Nanobody mutations at the interface with a DUF3597 protein

The target was a DUF3597 domain-containing protein from Pseudomonadota, possibly just one domain of it. The site combined leucine-rich helical surfaces, several charged side chains and a glycine-containing loop near the C-terminus.

Target sequence: MDVVGKLEDLAARHPEKLNWKTSIVDLLKLLDLDSSPQARKELAGELGCPPEKMGDSAQMNTWLHKAVLQKLAENGGNVPPELLH

Starting nanobody: EVQLVESGGGLVQPGRSLTLSCAASGFRVILLPNGWYRQAPGKQRELVAAIDLLSTEYADSVKGRFTISRDNAKNSIYLQMNSLRPEDTALYYCAADDNEDGETYWGQGTQVTVSS

All structures and outcomes here were predicted by a model, and none was checked by experiment. Numbering runs sequentially along each chain, without an antibody scheme, and residues belong to the nanobody unless marked as the target's.

At the start, CDR1 lay against target L31, L33, L43, K71, L72 and N75, with R28 forming a salt bridge to target E46. CDR2 met the helix carrying target K6, L7 and L10, while D98 and E100 in CDR3 paired with target K71. Each variant was built on and compared with the reference, meaning the best design so far.

1. G26K/D52Y/N99H left predicted binding about unchanged. In CDR2, Y52 traded the salt bridge with target K6 for packing against target L72, N75 and G76 and a hydrogen bond to that leucine's backbone. H99 lost the bond to the target E74 backbone, L53 left target L7 and L10, and K26 stayed peripheral. Gains and losses may have cancelled, and the starting design remained the reference.

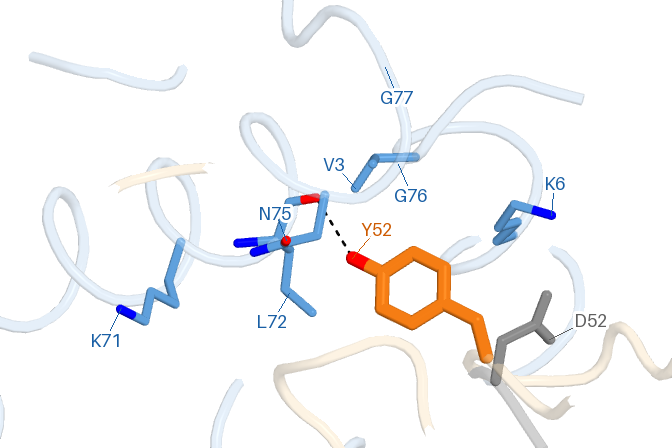
D52Y near target K6, L72, N75 and G76, with the old side chain gray, the new one orange and target residues blue. Only one of the repeated predictions is pictured each time, with dashes for its possible hydrogen bonds; the discussion ignores those that don't recur across predictions.

2. With D98Y in CDR3, predicted affinity fell. The aspartate had formed a salt bridge with target K71, whereas the tyrosine found no lasting partner. Removing a charge pair with nothing in return probably explained the drop, and D98 was retained.

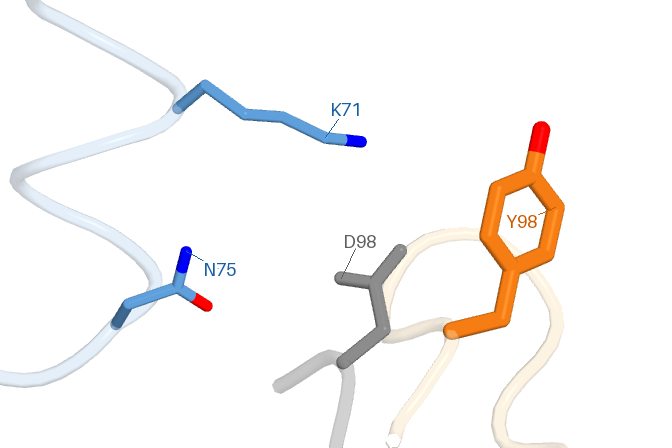
D98Y beside target K71 and N75.

3. A50G in CDR2 made no real difference to predicted affinity and was not kept. Alanine had only grazed target V79, and glycine made no consistent contact, while L32 picked up target K71. The methyl group apparently contributed little in this design.

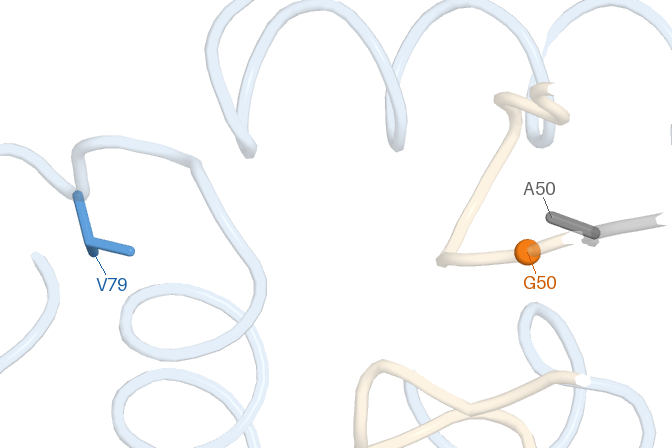
A50G and target V79.

4. P33I in CDR1 was predicted to improve binding and became the reference. Both residues rested against target N75, so the local contacts did not explain the gain. Elsewhere, E100 gained packing with target K71 and lost a close approach to the like-charged target E74. Replacing proline may have let the loop settle more comfortably.

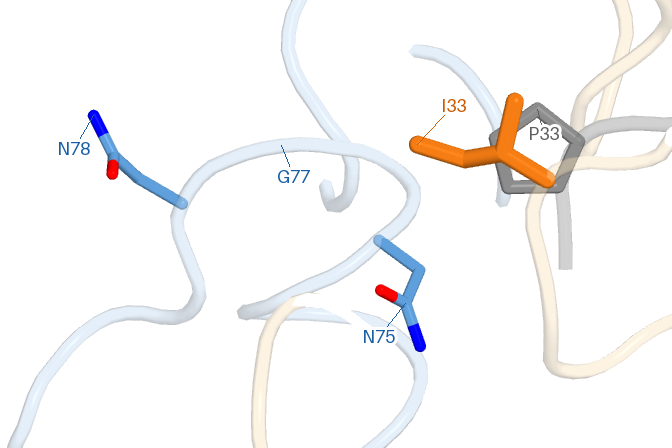
P33I with target N75, G77 and N78.

5. After E100T in CDR3, predicted binding was essentially unchanged. The salt bridge to target K71 became a hydrogen bond, and packing against target E74 persisted. In CDR2, D52 gained a hydrogen bond to the target N78 backbone, and S55 to target K6. A neutral polar residue seemed sufficient at position 100, but the reference stayed as it was.

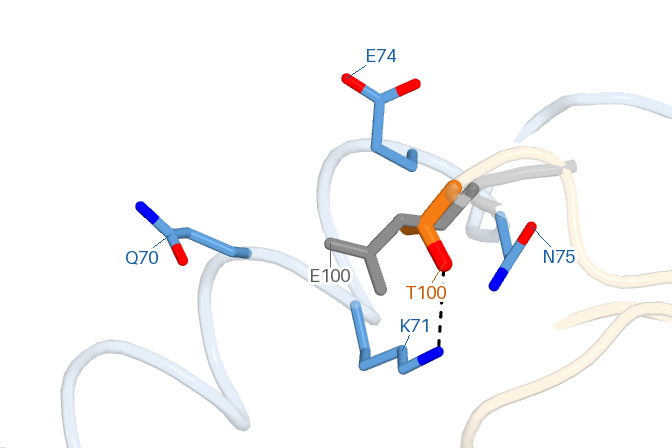
E100T near target Q70, K71, E74 and N75.

6. D52S raised predicted affinity sharply and was carried forward. Serine gave up the salt bridge with target K6, instead packing against target G76 and hydrogen-bonding to the backbone of target G76 and G77. L53 shifted from target L7 and L10 toward target V3, and binder L31 reached target L47. Glycines leave their backbone accessible, so a small hydroxyl side chain plausibly fitted this loop better than aspartate did in the same surroundings.

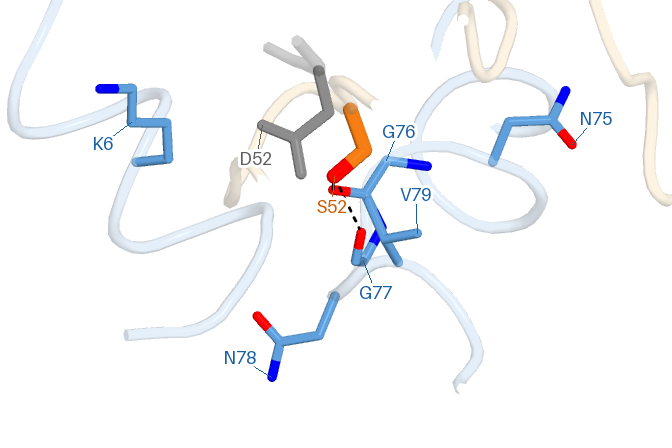
D52S with target K6 and the stretch from N75 to V79.

7. Predicted affinity was much lower for I33H/A50V/L54Y, which was discarded. H33 added hydrogen bonds to the backbone of target N75 and G77, and Y54 kept leucine's contacts while bonding to the target M1 backbone. However, V50 only brushed target V79, and S55 lost its hold on target N78 and V79. The larger side chains may have crowded the target loop, though no single mutation could be blamed.

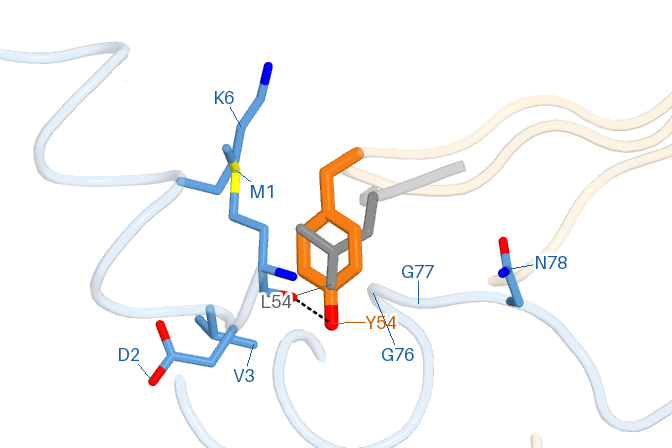
L54Y among target M1, D2, V3, K6, G76 and G77.

8. L53N in CDR2 was predicted to impair binding severely. Leucine had packed against target V3, K6 and G76, with a main-chain hydrogen bond to that glycine. The variant could not be placed reliably on the target, so its contacts were unknown. A polar amide was probably a poor match for this largely nonpolar patch, and leucine stayed.

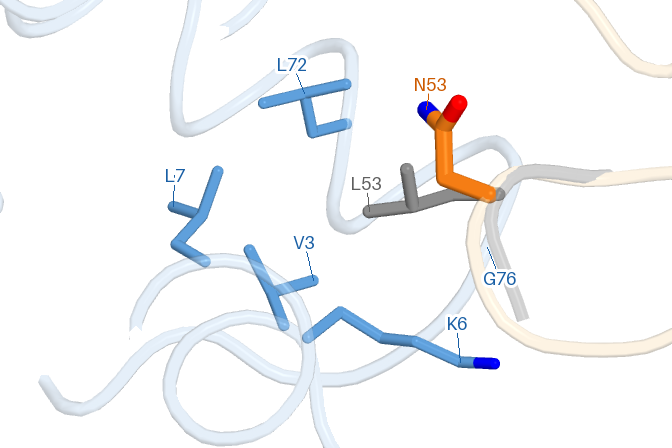
L53N with target V3, K6, L7, L72 and G76.

9. N99T in CDR3 held predicted affinity about level and was not adopted. Threonine preserved asparagine's hydrogen bonds with target E74 and N75 and added another to the latter. Meanwhile, L53 lost target V3 and L54 lost target M1, which may have offset the extra bond.

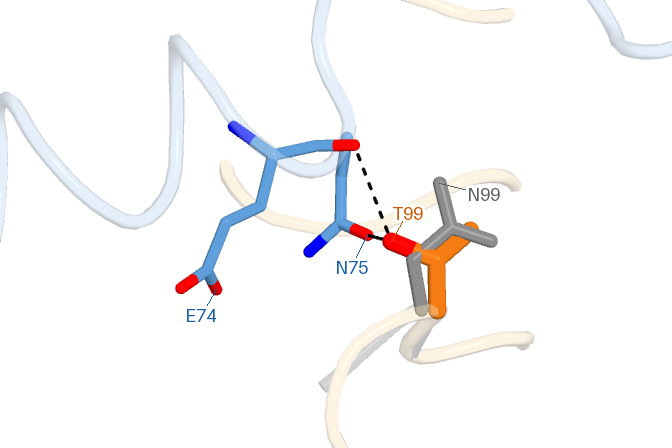
N99T next to target E74 and N75.

10. For I33A/S52G/E100S, predicted binding was greatly reduced, and the reference stood. A33 scarcely reached target N75, and G52 lost serine's hydrogen bonds to target G76 and G77. S100 still hydrogen-bonded to target K71, as the tolerated threonine had. That made the truncations at 33 and 52 the likelier causes, although neither was tested alone.

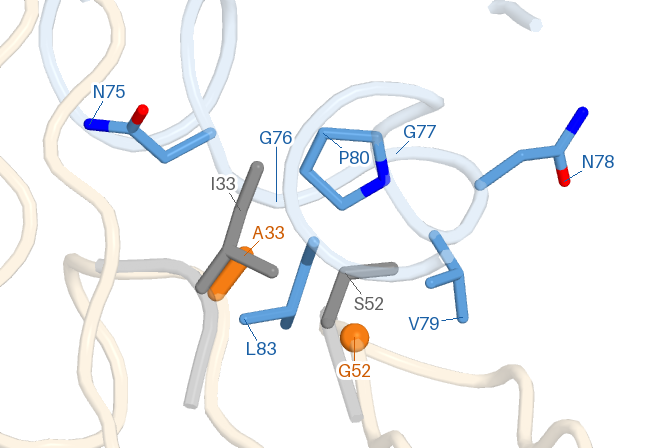
S52G and I33A along target N75 to P80.

11. N99Y had little effect on predicted binding and was set aside. Tyrosine lost the bond to the target E74 backbone but kept its own backbone bond to target N75, packed against target P80 and hydrogen-bonded to target E82. D101 also paired with target K71, while S52 lost its bond to target G76. The longer reach seemed to redistribute contacts without net benefit.

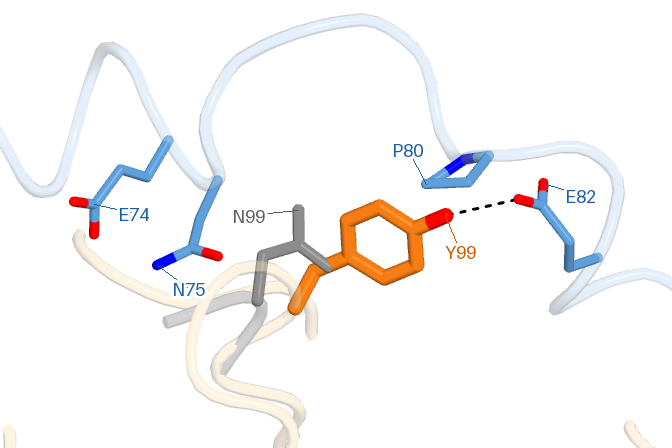
N99Y with target E74, N75, P80 and E82.

12. Predicted affinity hardly moved with G26N/S52T/E57D, so the reference was retained. T52 preserved the hydrogen bonds to the backbone of target G76 and G77 and extended its packing to target V79, consistent with a small hydroxyl residue suiting this spot. D57 in CDR2 contacted target V79 and L84 as glutamate had, and N26 remained at the fringe near target E46.

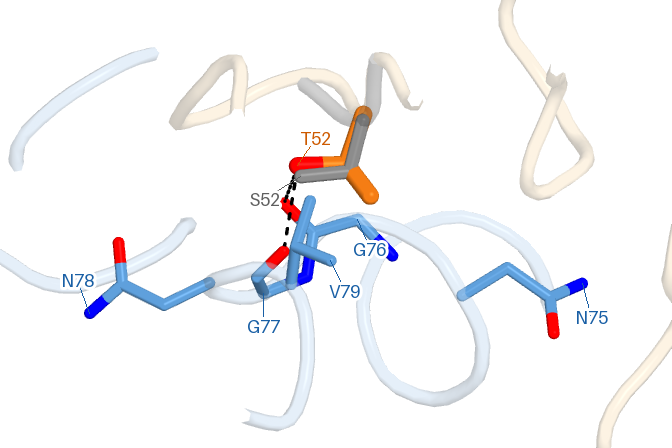
S52T beside target G76, G77 and V79.

13. With I30V/L53F/E100T, predicted affinity rose, and all three mutations entered the reference. F53 kept leucine's packing partners and also reached target L7, L10, L31 and L72, while its backbone hydrogen bond moved from target G76 to target K6. V30 still lay against target L33, and T100 hydrogen-bonded to target K71. An aromatic ring filling a leucine-lined pocket was the most plausible explanation, especially as E100T alone had been neutral, but L53F was not isolated.

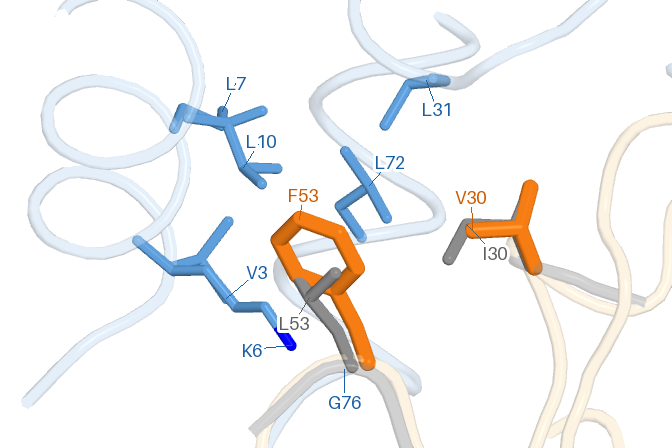
L53F and I30V with target V3, K6, L7, L10, L31 and L72.

14. L31N/S55Y/E57V caused a steep fall in predicted affinity and was rejected. In the reference, binder L31 packed against target L47, K71 and L72, S55 engaged target N78 and V79, and E57 lay against target V79 and L84. No dependable binding arrangement emerged for the variant. Asparagine in a hydrophobic spot or tyrosine crowding the loop could have been responsible, but the effects could not be separated.

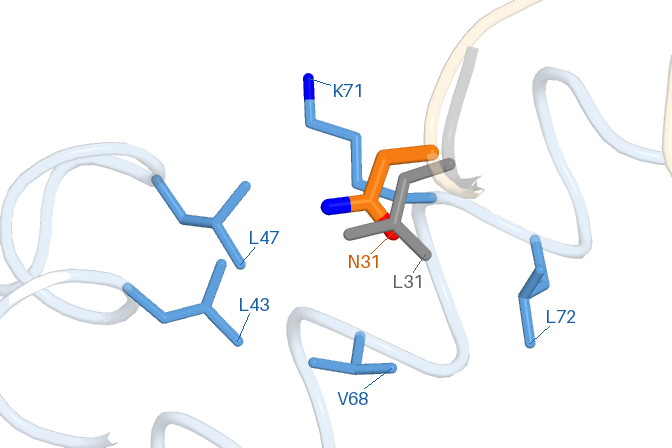
L31N, laid onto the earlier design's pose, with target L43, L47, V68, K71 and L72.

15. F27Y/V30L/N99E was predicted to impair binding and was dropped. In CDR1, Y27 remained marginal and L30 added contact with target L31. E99 lost the hydrogen bond to the target E74 backbone, but histidine and tyrosine had lost it without evident cost. The added negative charge near an acidic target residue may have mattered more, as may the packing lost between binder L47 and target L83 and between E57 and target L84.

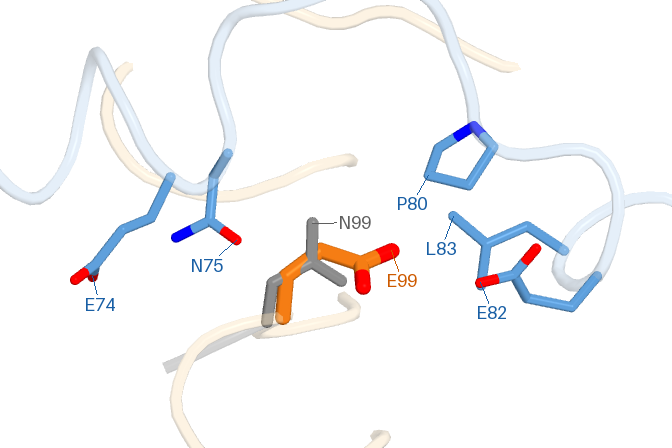
N99E near target E74, N75, P80, E82 and L83.

16. S52D/S55G/E57D gave about the same predicted affinity and was not carried forward. D52 now hydrogen-bonded to the backbone of target G77, N78 and V79, rather than pairing with target K6 as it had originally. G55 gave up most of serine's loop contacts, and D57 exchanged target L84 for target L83. Aspartate was therefore acceptable at 52 in this setting, perhaps because glycine at 55 made room for it.

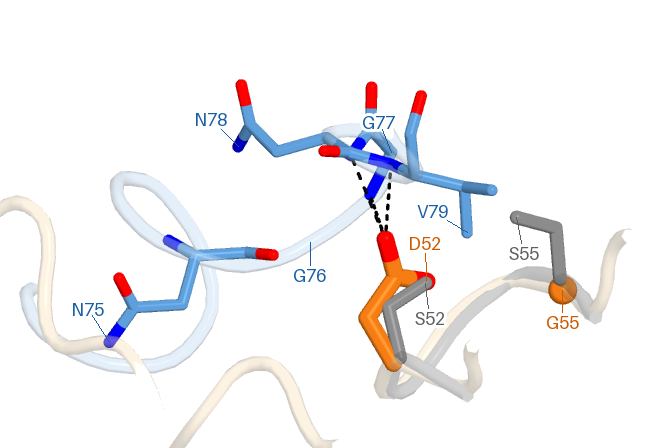
S52D and S55G along target N75 to V79.

17. Predicted binding was unaffected by T100D, and threonine stayed. Aspartate turned the hydrogen bond with target K71 into a salt bridge, but it also sat close to the negatively charged target E74. Attraction and repulsion probably balanced, which would also explain why glutamate and threonine had been interchangeable.

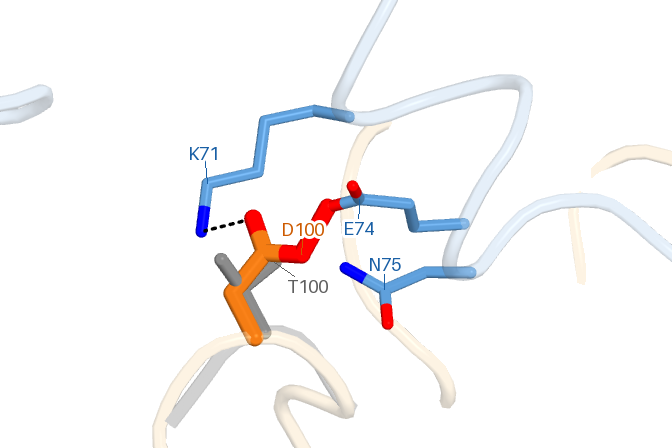
T100D with target K71, E74 and N75.

18. R28P/A50K/L54D lowered predicted affinity and was not kept. P28 still packed against target L33 and L43 but could not form the salt bridge to target E46. K50 lost alanine's contact with target V79. D54 made new hydrogen bonds to the backbone of target V3 and G77, yet lost the packing with target K6 and the main-chain bond to target G76. Framework L47 also left target L83 and L84. Any of these losses could have contributed.

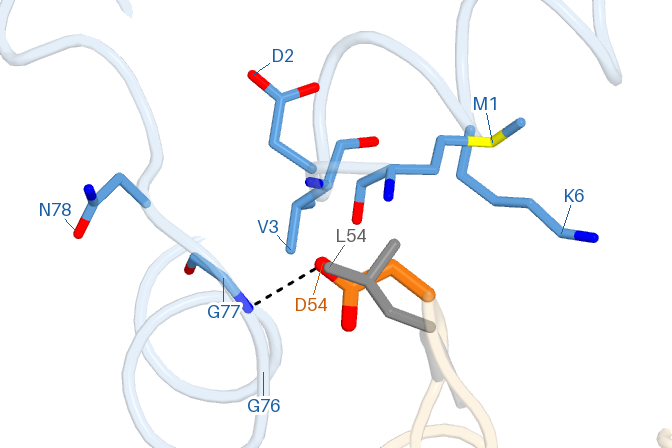
L54D among target M1, D2, V3, K6, G76 and G77.

19. N99T, now made in the reference containing F53, again left predicted binding about unchanged and was not adopted. Threonine kept the bonds to target E74 and N75 and added one to the latter. This time nothing was lost elsewhere, suggesting that the extra hydrogen bond was simply worth little.

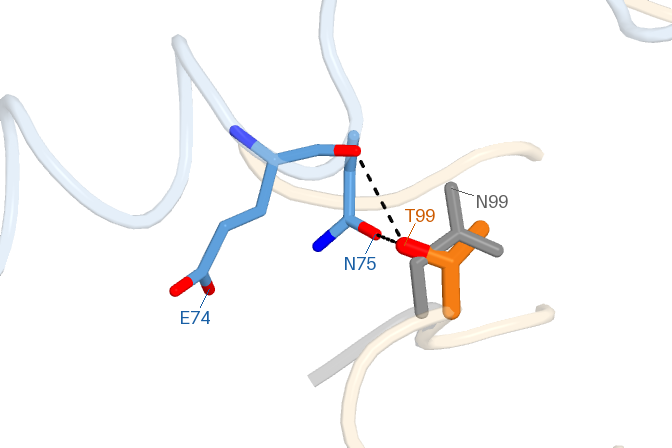
N99T beside target E74 and N75.

The best design overall was variant 13, which carried I30V/P33I/D52S/L53F/E100T relative to the start. Its predicted affinity was much higher than the starting nanobody's, and its interface was modelled with confidence.

Final sequence: EVQLVESGGGLVQPGRSLTLSCAASGFRVVLLINGWYRQAPGKQRELVAAISFLSTEYADSVKGRFTISRDNAKNSIYLQMNSLRPEDTALYYCAADDNTDGETYWGQGTQVTVSS

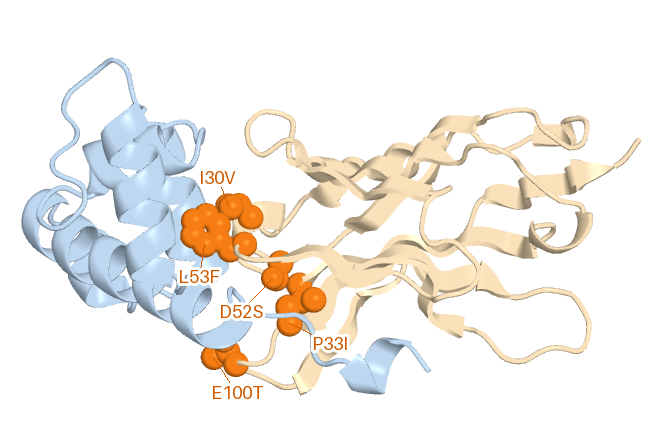
The final complex, with the target pale blue, the nanobody pale orange and side chains that differ from the start as orange spheres.

The predictions favored a CDR2 that fitted closely against the target loop from G76 to V79 while filling the neighboring hydrophobic pocket. That meant a small hydrogen-bonding residue at 52 (serine or threonine, with aspartate depending on its surroundings) and a large nonpolar one at 53, phenylalanine in the best design. They also favored isoleucine over proline at 33, against target N75, and aspartate at 98 to pair with target K71. R28, L31 and L54 of the binder looked worth preserving, although they were only changed alongside other mutations.

Position 99 accepted several uncharged residues, and position 100 accepted threonine or an acid, with no predicted gain from extra polar contacts. The clearest things to avoid were a small polar residue at 53 and loss of the charge pair at 98. Combined mutations also argued against trimming 33 and 52 together, adding bulk at 33, 50 and 54 together and, less certainly, placing an acid at 99.